Biochemist: This site on 4a-hydroxytetrahydrobiopterin dehydratase from Hyphomicrobiales mixes greasy helical surface with lysines, a histidine and exposed backbone. How does a binder cover the nonpolar part while satisfying the polar groups around it?

The target sequence is: MAETRHFSDHDATAEAKTRLPQWHVEDGYLCRSYKTKNFAKSLLAANAIGHFAEAADHHPDLTVKYGKLDVALRTHDVDSLTEKDFALAEKIEGLMG

The starting minibinder, 90 residues long, is: NPLSPEEQRKKDTRMALLADFAPGAAKRQFLAQNGQGAPIDFDVVYNLARPIFRMALDIMGVPATEEEVQRFLDEAFREFVEREEALARQ

This is the structural model for those sequences.
Amino acid sequence: MAETRHFSDHDATAEAKTRLPQWHVEDGYLCRSYKTKNFAKSLLAANAIGHFAEAADHHPDLTVKYGKLDVALRTHDVDSLTEKDFALAEKIEGLMG
Amino acid sequence: NPLSPEEQRKKDTRMALLADFAPGAAKRQFLAQNGQGAPIDFDVVYNLARPIFRMALDIMGVPATEEEVQRFLDEAFREFVEREEALARQ
Repeated sequence: MAETRHFSDHDATAEAKTRLPQWHVEDGYLCRSYKTKNFAKSLLAANAIGHFAEAADHHPDLTVKYGKLDVALRTHDVDSLTEKDFALAEKIEGLMG
Repeated sequence: NPLSPEEQRKKDTRMALLADFAPGAAKRQFLAQNGQGAPIDFDVVYNLARPIFRMALDIMGVPATEEEVQRFLDEAFREFVEREEALARQ
């Protein structure tokens, strides 16, 4: 329906400061790390995020560690950050934040 | 002590997101037990989804009453059924 917004690296950094202040833009990725305190929580969170990603047809890079979950988002088919990255990050932040 | 309005909103958001997750996980378990081509039995999937939702709440540290579990899961499951029925018509 609506065109997906594309963000330059500068605009993406400004957008993150407003919408997702605990996230940051690094090397063109929208990034966040969560302390989860144990592996079970990291793994469950990754599975829930996987479900959200499949529903949105938009997928993050996830790194599951003991007590930590790292998330990185980018829209690879346009090689930039887009509204899809921010929308999914907001859902992840609602779960984890 | 009762949760503040902000704490309650945060809890409700987490509950809704975890409730949205559980039916899909239950469907995957159903298909693993019955075959990938098995027609979906929504009553069975619902009964699988409830303990998955409880486990997810426990692991994520979200305390919930039985009423809250039922309310959030029932809403999420209604949406899940609608999506599954739409997919079956493709």

Structural biologist: All the structures and binding outcomes here are computational estimates, and none has been measured. On the binder's first helix, Thr13, Leu17 and Leu18 cover a patch formed by target Phe52, Lys91, Gly94 and Leu95. Binder Arg14 hydrogen-bonds to the backbone of target Leu95 and Gly97, Asp20 bonds to target His51, and Phe21 lies against target Leu44, Asn47, Ala48 and His51. From the binder's second helix, Ala56, Ile59 and Met60 gather around target Leu44. Each candidate is compared with its parent, the best design so far.

Biochemist: Does Asp20Glu + Leu73Phe compromise binding relative to the starting design?

Structural biologist: No, it's a predicted improvement, and becomes the parent. Asp20's hydrogen bonds to target His51 give way to Glu20 resting on target Phe52 and forming a salt bridge with Lys91. The extra methylene plausibly supplies the reach. Position 73, in the binder's third helix, has no stable contact either way, but the two swaps' contributions can't be separated.

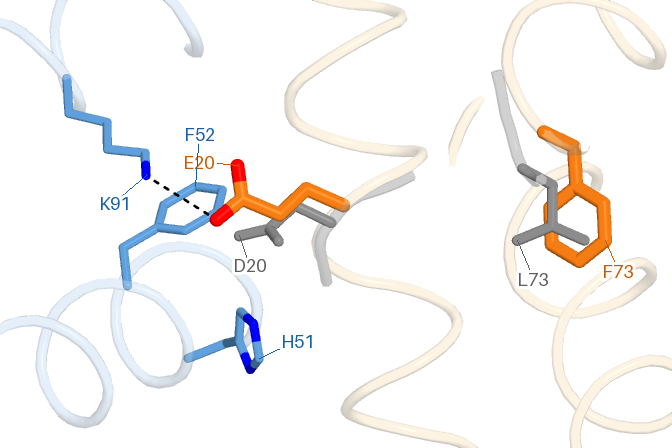
Asp20Glu + Leu73Phe, with old side chains gray, new ones orange, and target His51, Phe52 and Lys91 blue. These views use one predicted model apiece and draw its polar contacts as dashes; a bond that most other predictions lack is treated as absent in the text.

Biochemist: True or false: with Phe21Pro + Arg28Glu, the binder no longer binds as well as the parent.

Structural biologist: True, it's predicted to bind far less well. Pro21 still meets target Ala48 and His51 but loses Asn47, and Glu28 lacks arginine's faint contacts there. Binder Glu20 gains target His51, while Arg14 and Met60 stop packing against target Leu95. Proline probably disturbs the helix as well as removing the aromatic ring.

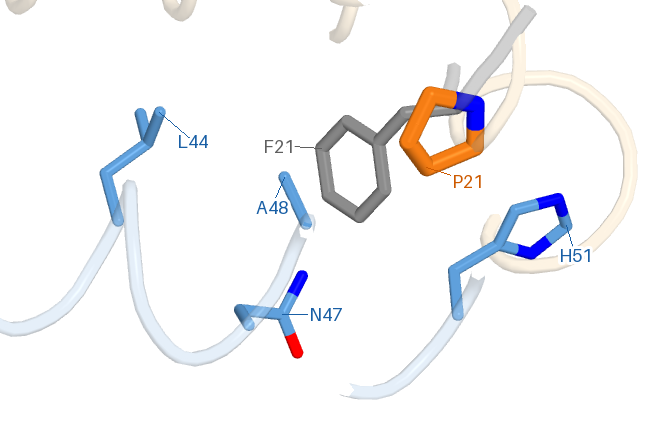
Phe21Pro beside target Leu44, Asn47, Ala48 and His51.

Biochemist: Should Arg14Gly + Gly24Ser be considered a downgrade?

Structural biologist: Yes, a predicted downgrade. Gly14 merely grazes target Gly94, giving up arginine's backbone hydrogen bonds, and binder Met60 loses target Met96. Position 24 only brushes target His51 before and after, so losing arginine seems the likelier cause.

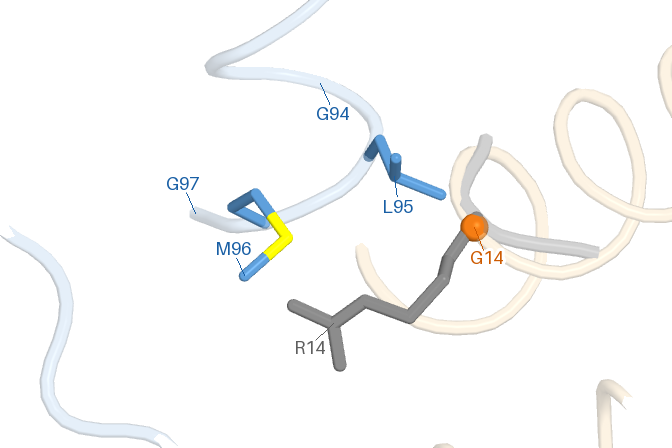
Arg14Gly beside target Gly94 through Gly97.

Biochemist: How does Met60Phe compare with the parent in affinity?

Structural biologist: Its predicted affinity matches closely, so the parent stays. The ring keeps methionine's contacts with target Lys41, Leu44, Leu95 and Met96 and adds Ala45. Binder Arg28 gains a hydrogen bond to target Asn47, but Ala56 loses target Leu44. The gains and loss may cancel.

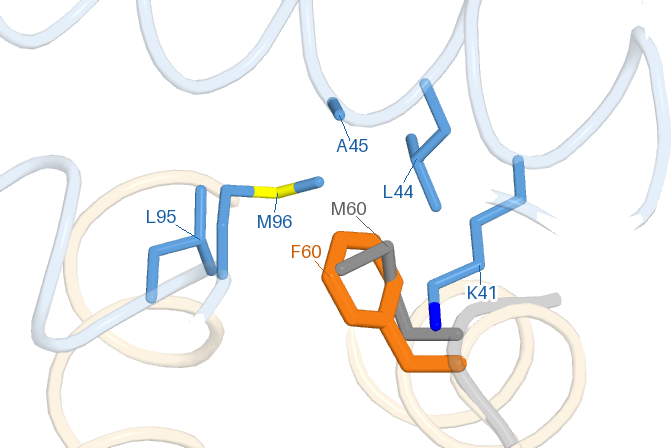
Met60Phe among target Lys41, Leu44, Ala45, Leu95 and Met96.

Biochemist: Does Arg14Phe + Leu17Tyr render the binder less effective?

Structural biologist: Yes, far less effective in the prediction, with no reliable placement from which to read new contacts. Phenylalanine's side chain cannot replace arginine's hydrogen bonds, and tyrosine may be too large for leucine's seat between target Phe52 and Leu95.

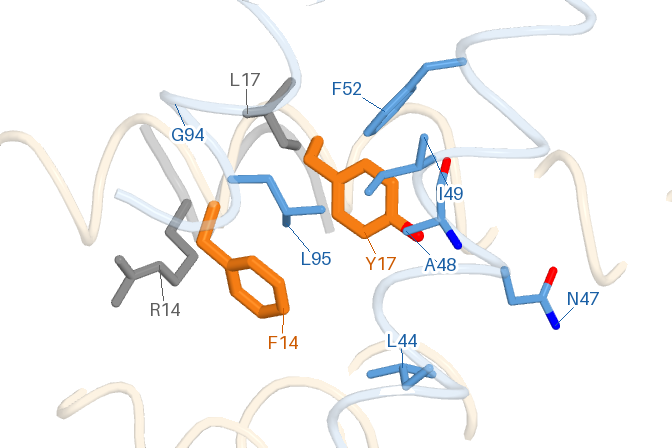
Arg14Phe + Leu17Tyr laid onto the parent's pose, near target Phe52, Gly94 and Leu95.

Biochemist: Does Ala56Phe compromise binding?

Structural biologist: Yes, predicted binding suffers severely, and no dependable binding arrangement emerges. Alanine's methyl sits directly against target Leu44, so I infer there is no room for a ring.

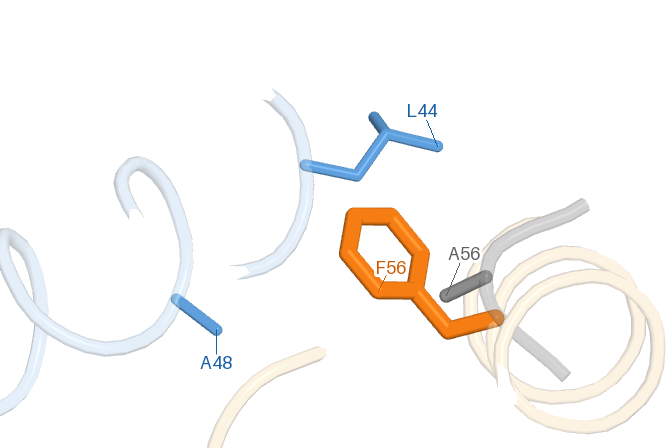
Ala56Phe beside target Leu44 and Ala48.

Biochemist: True or false: Arg14Lys + Glu20Arg no longer binds as well as the parent.

Structural biologist: True, it's expected to bind less well. Lys14 still touches target Leu95 and bonds to the Gly97 backbone, but loses the hydrogen bond to Leu95. Arg20 makes a backbone hydrogen bond to target His51, giving up Phe52 and the Lys91 salt bridge. Either loss could matter, as could placing a positive charge near that lysine.

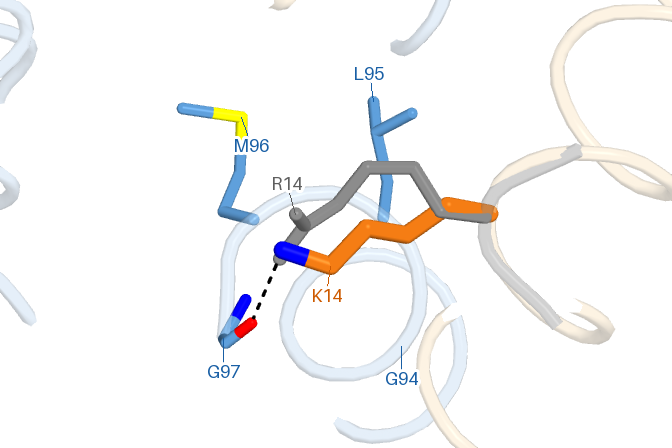
Arg14Lys beside target Gly94 through Gly97.

Biochemist: Is Arg14Met + Ala56Met a downgrade?

Structural biologist: Yes, a large computed downgrade, with the binder's position left uncertain. Met14 lacks arginine's hydrogen-bond donors, and Met56 probably crowds target Leu44, consistent with the phenylalanine result there.

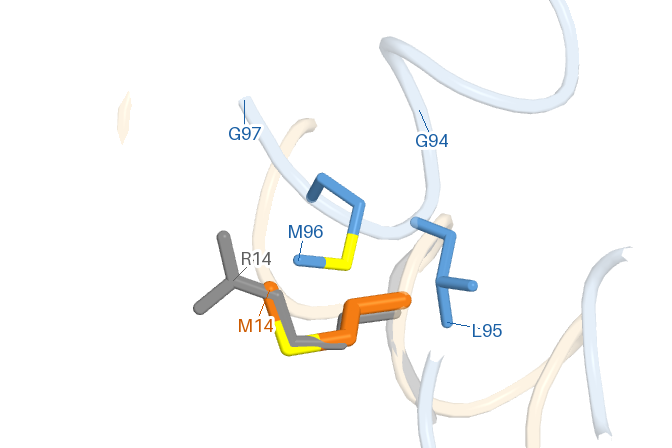
Arg14Met beside target Gly94 through Gly97.

Biochemist: How does the affinity of Arg28Gln + Val81Ile compare?

Structural biologist: It's predicted to outperform the parent, and both swaps carry forward. Arg28 only skims target Asn47 and His51, and Gln28 has no lasting contact in this model. Position 81, in the binder's third helix, has none before or after. The contacts don't explain the gain.

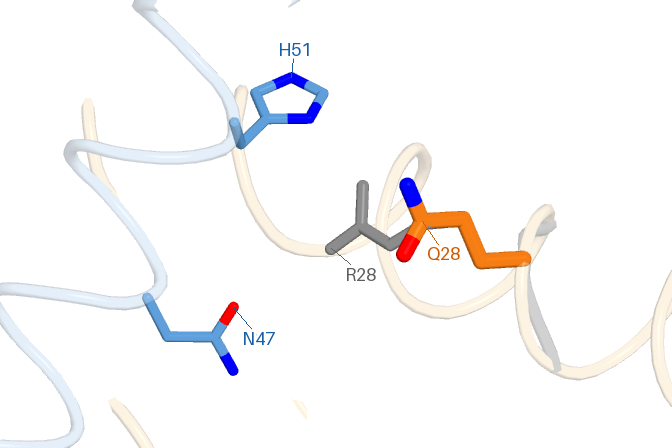
Arg28Gln near target Asn47 and His51.

Biochemist: Does Lys10Arg + Met60Phe compromise binding relative to this new parent?

Structural biologist: No, it roughly matches it in the prediction, and neither swap is kept. Arg10 loses lysine's glancing contact with target Gly97. Phe60 again adds target Ala45 while binder Ala56 loses target Leu44, apparently an even trade.

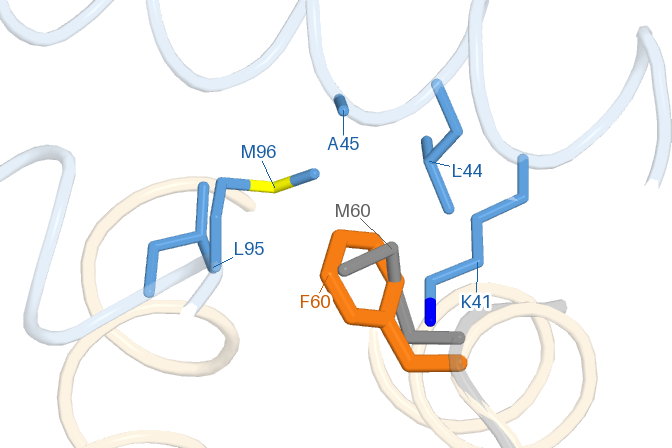
Met60Phe with target Lys41, Leu44, Ala45, Leu95 and Met96.

Biochemist: True or false: with Ile59Met, binding is no longer as good.

Structural biologist: True, modelled binding is weaker. Isoleucine touches target Ala40, Lys41 and Leu44. Methionine misses Lys41, and neighboring binder Met60 loses target Met96. The branched side chain may fit this surface better than a flexible, unbranched one.

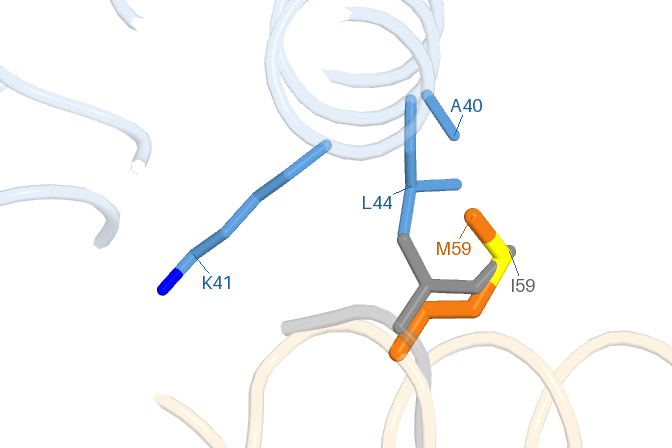
Ile59Met against target Ala40, Lys41 and Leu44.

Biochemist: Should we count Leu17Tyr + Phe21Gln as a downgrade?

Structural biologist: Yes, a steep predicted downgrade, without a trustworthy bound structure. In the parent, Leu17 and Phe21 both meet target Phe52. Enlarging one and making both more polar probably disrupts that hydrophobic cluster, though neither swap is isolated.

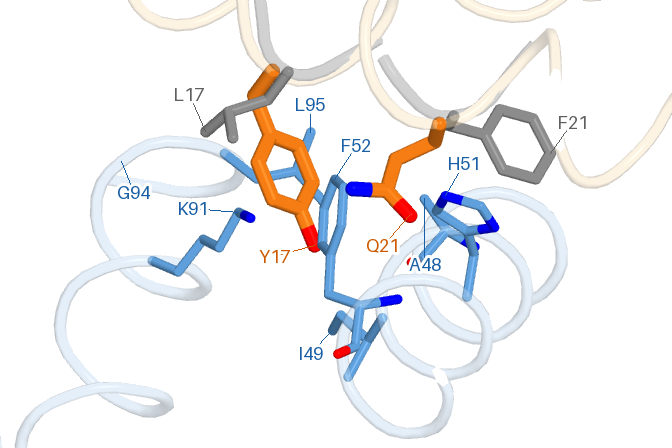
Leu17Tyr + Phe21Gln laid onto the parent's pose, near target Ala48, His51, Phe52 and Leu95.

Biochemist: Does Pro23Phe make the binder less effective?

Structural biologist: No, it's predicted to be more effective, and becomes the parent. Neither residue holds a contact with the target, and binder Met60 loses target Leu95, so contacts offer no explanation. Replacing proline may stabilize or reposition the binder's first helix.

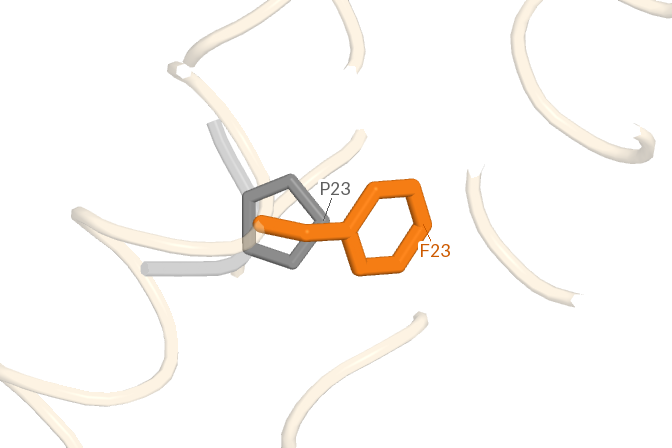
Pro23Phe, with no target residue close enough to be drawn.

Biochemist: Does Arg14Thr + Ile59Phe compromise binding?

Structural biologist: Yes, heavily, by prediction. Thr14 bonds to the backbone of target Gly94 and Leu95, whereas arginine reaches Leu95 and Gly97. Phe59 loses target Lys41, although binder Met60 gains target Ala45 and Leu95. Shorter reach at 14 and a poorer shape at 59 could both contribute.

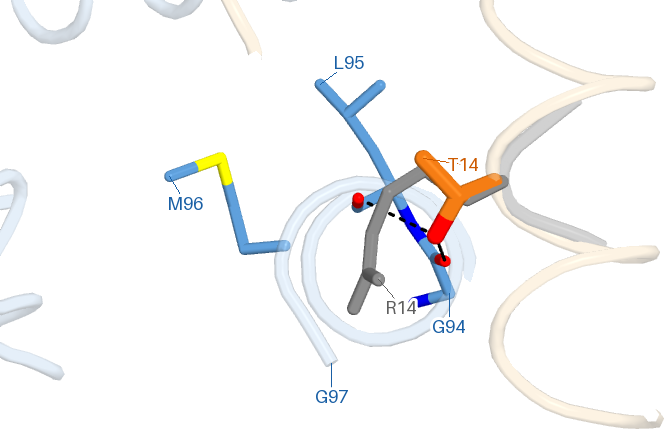
Arg14Thr beside target Gly94 through Gly97.

Biochemist: True or false: Ile59Met + Met60Trp no longer binds as well as the parent.

Structural biologist: True, it's computed to bind less well. Met59 keeps isoleucine's partners this time, and Trp60 adds target Ala45 and Leu95, including a hydrogen bond to the Leu95 backbone. Yet binder Ala56 loses target Leu44. Since Ile59Met is unfavorable alone, tryptophan need not be the cause.

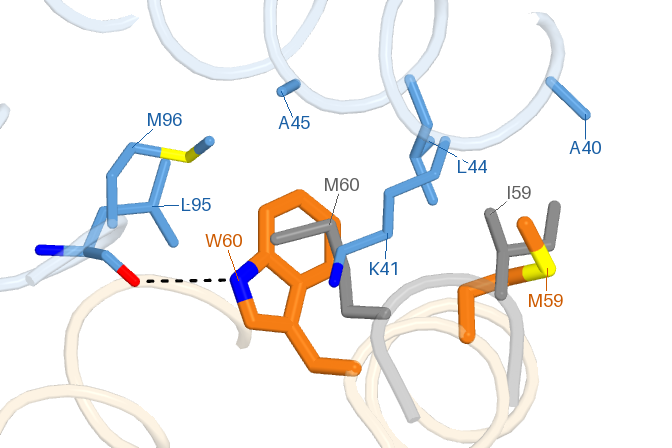
Ile59Met + Met60Trp among target Ala40, Lys41, Leu44, Ala45, Leu95 and Met96.

Biochemist: Would Phe21Ala + Gly24Tyr be a downgrade?

Structural biologist: Yes, a downgrade is predicted. Ala21 keeps target Ala48 and Phe52 but loses Asn47 and His51. Tyr24 lies against target His51, Phe52 and Ala55, where glycine hardly reaches His51. The new ring apparently doesn't make up for the missing one.

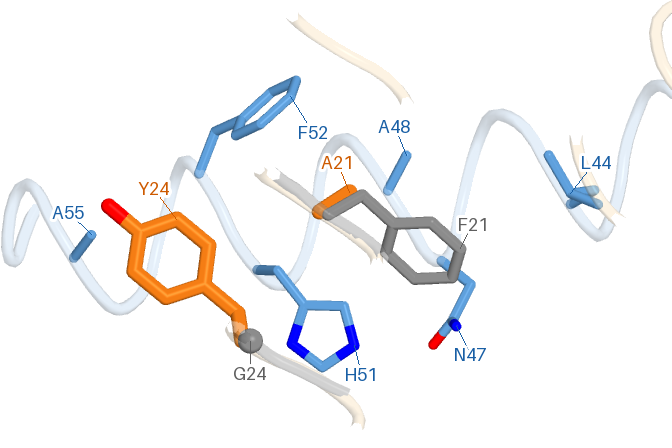
Phe21Ala + Gly24Tyr beside target Asn47, Ala48, His51, Phe52 and Ala55.

Biochemist: Where does Phe21Met + Ala25Ser stand against the parent in affinity?

Structural biologist: Its predicted affinity falls short. Met21 retains target Ala48 and His51 but loses Asn47 and Phe52. Ser25 hydrogen-bonds to target His51, as alanine's backbone already does. That suggests the cost lies in losing the broad aromatic face.

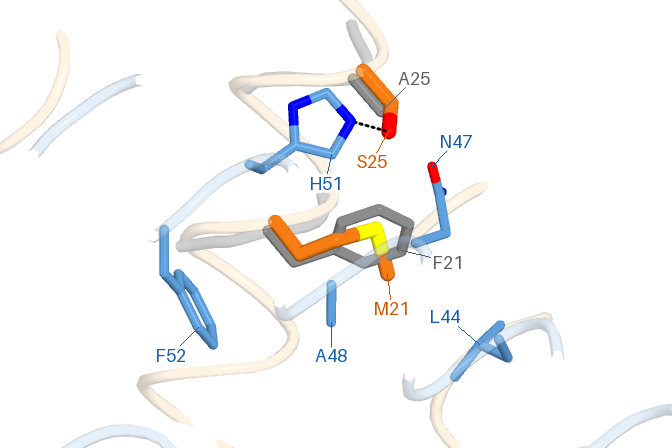
Phe21Met + Ala25Ser beside target Asn47, Ala48, His51 and Phe52.

Biochemist: Does Gln28Val + Ala56Thr leave the binder less effective?

Structural biologist: Yes, much less effective as modelled. In the current parent, Gln28 does hydrogen-bond to target His51, and valine loses that contact. Thr56 still touches target Leu44, while binder Met60 gains target Ala45 and Phe21 loses target Phe52. The lost bond, crowding at 56, or the low helix preference of both new residues could be responsible.

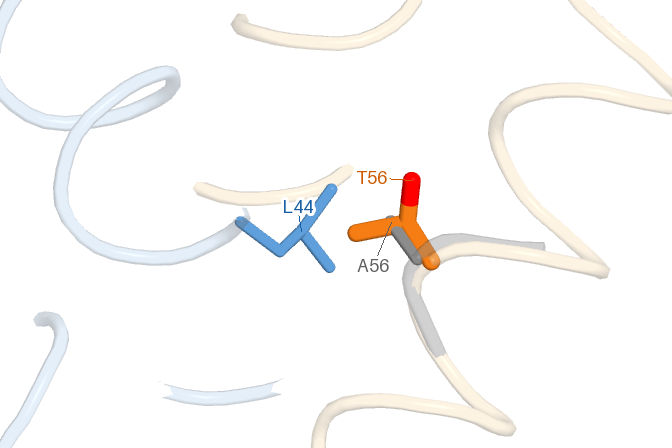
Ala56Thr against target Leu44.

Biochemist: Does Glu20Leu compromise binding?

Structural biologist: Yes, it compromises predicted binding. Leucine loses the salt bridge to target Lys91 and scarcely reaches Phe52. As a lone swap, it supports the inference that glutamate itself contributes.

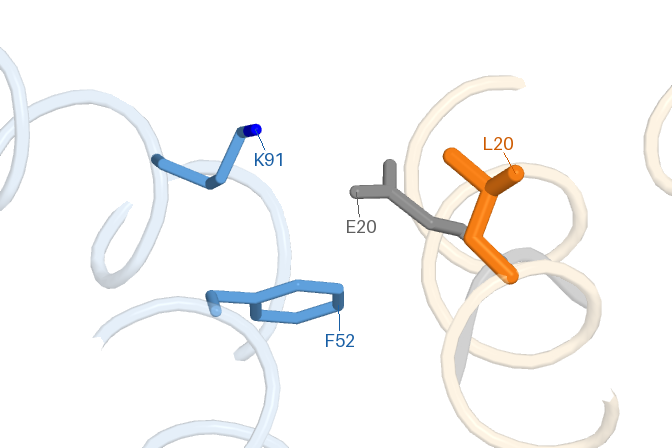
Glu20Leu beside target Phe52 and Lys91.

Biochemist: Which design comes out best overall?

Structural biologist: The one carrying Asp20Glu + Pro23Phe + Arg28Gln + Leu73Phe + Val81Ile. It's predicted to bind far better than the start, with a confidently modelled interface.

Its sequence is: NPLSPEEQRKKDTRMALLAEFAFGAAKQQFLAQNGQGAPIDFDVVYNLARPIFRMALDIMGVPATEEEVQRFFDEAFREFIEREEALARQ

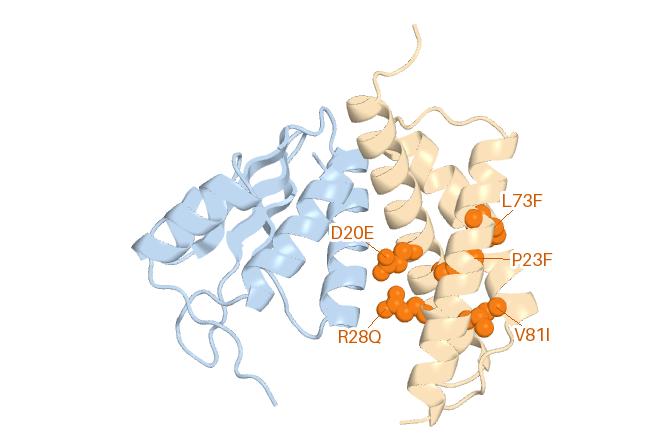
The whole final complex, with the target pale blue, the binder pale orange, and side chains that differ from the start as orange spheres.

Biochemist: So what does this target want from a binder?

Structural biologist: The predictions favor a fitted hydrophobic center with polar partners at its edges. On the binder's first helix, that means Leu17 and aromatic Phe21 around target Phe52, with Thr13 and Leu18 covering target Gly94 and Leu95. Around them, Arg14 offers long-reaching donors to the backbone of target Leu95 and Gly97, Glu20 pairs with target Lys91, and Gln28 and the Ala25 backbone bond to target His51.

On the binder's second helix, they favor small Ala56 and branched Ile59 against target Leu44, with either methionine or phenylalanine at 60. Phenylalanine is also preferred to proline at binder position 23, despite making no steady contact.

They disfavor enlarging binder position 56, replacing Arg14 or Ile59, putting tyrosine at 17, and removing the ring at 21 or the negative charge at 20, although the evidence at 14, 17 and 21 comes entirely from paired swaps. Extra contacts from a bigger side chain are no guarantee of better predicted binding.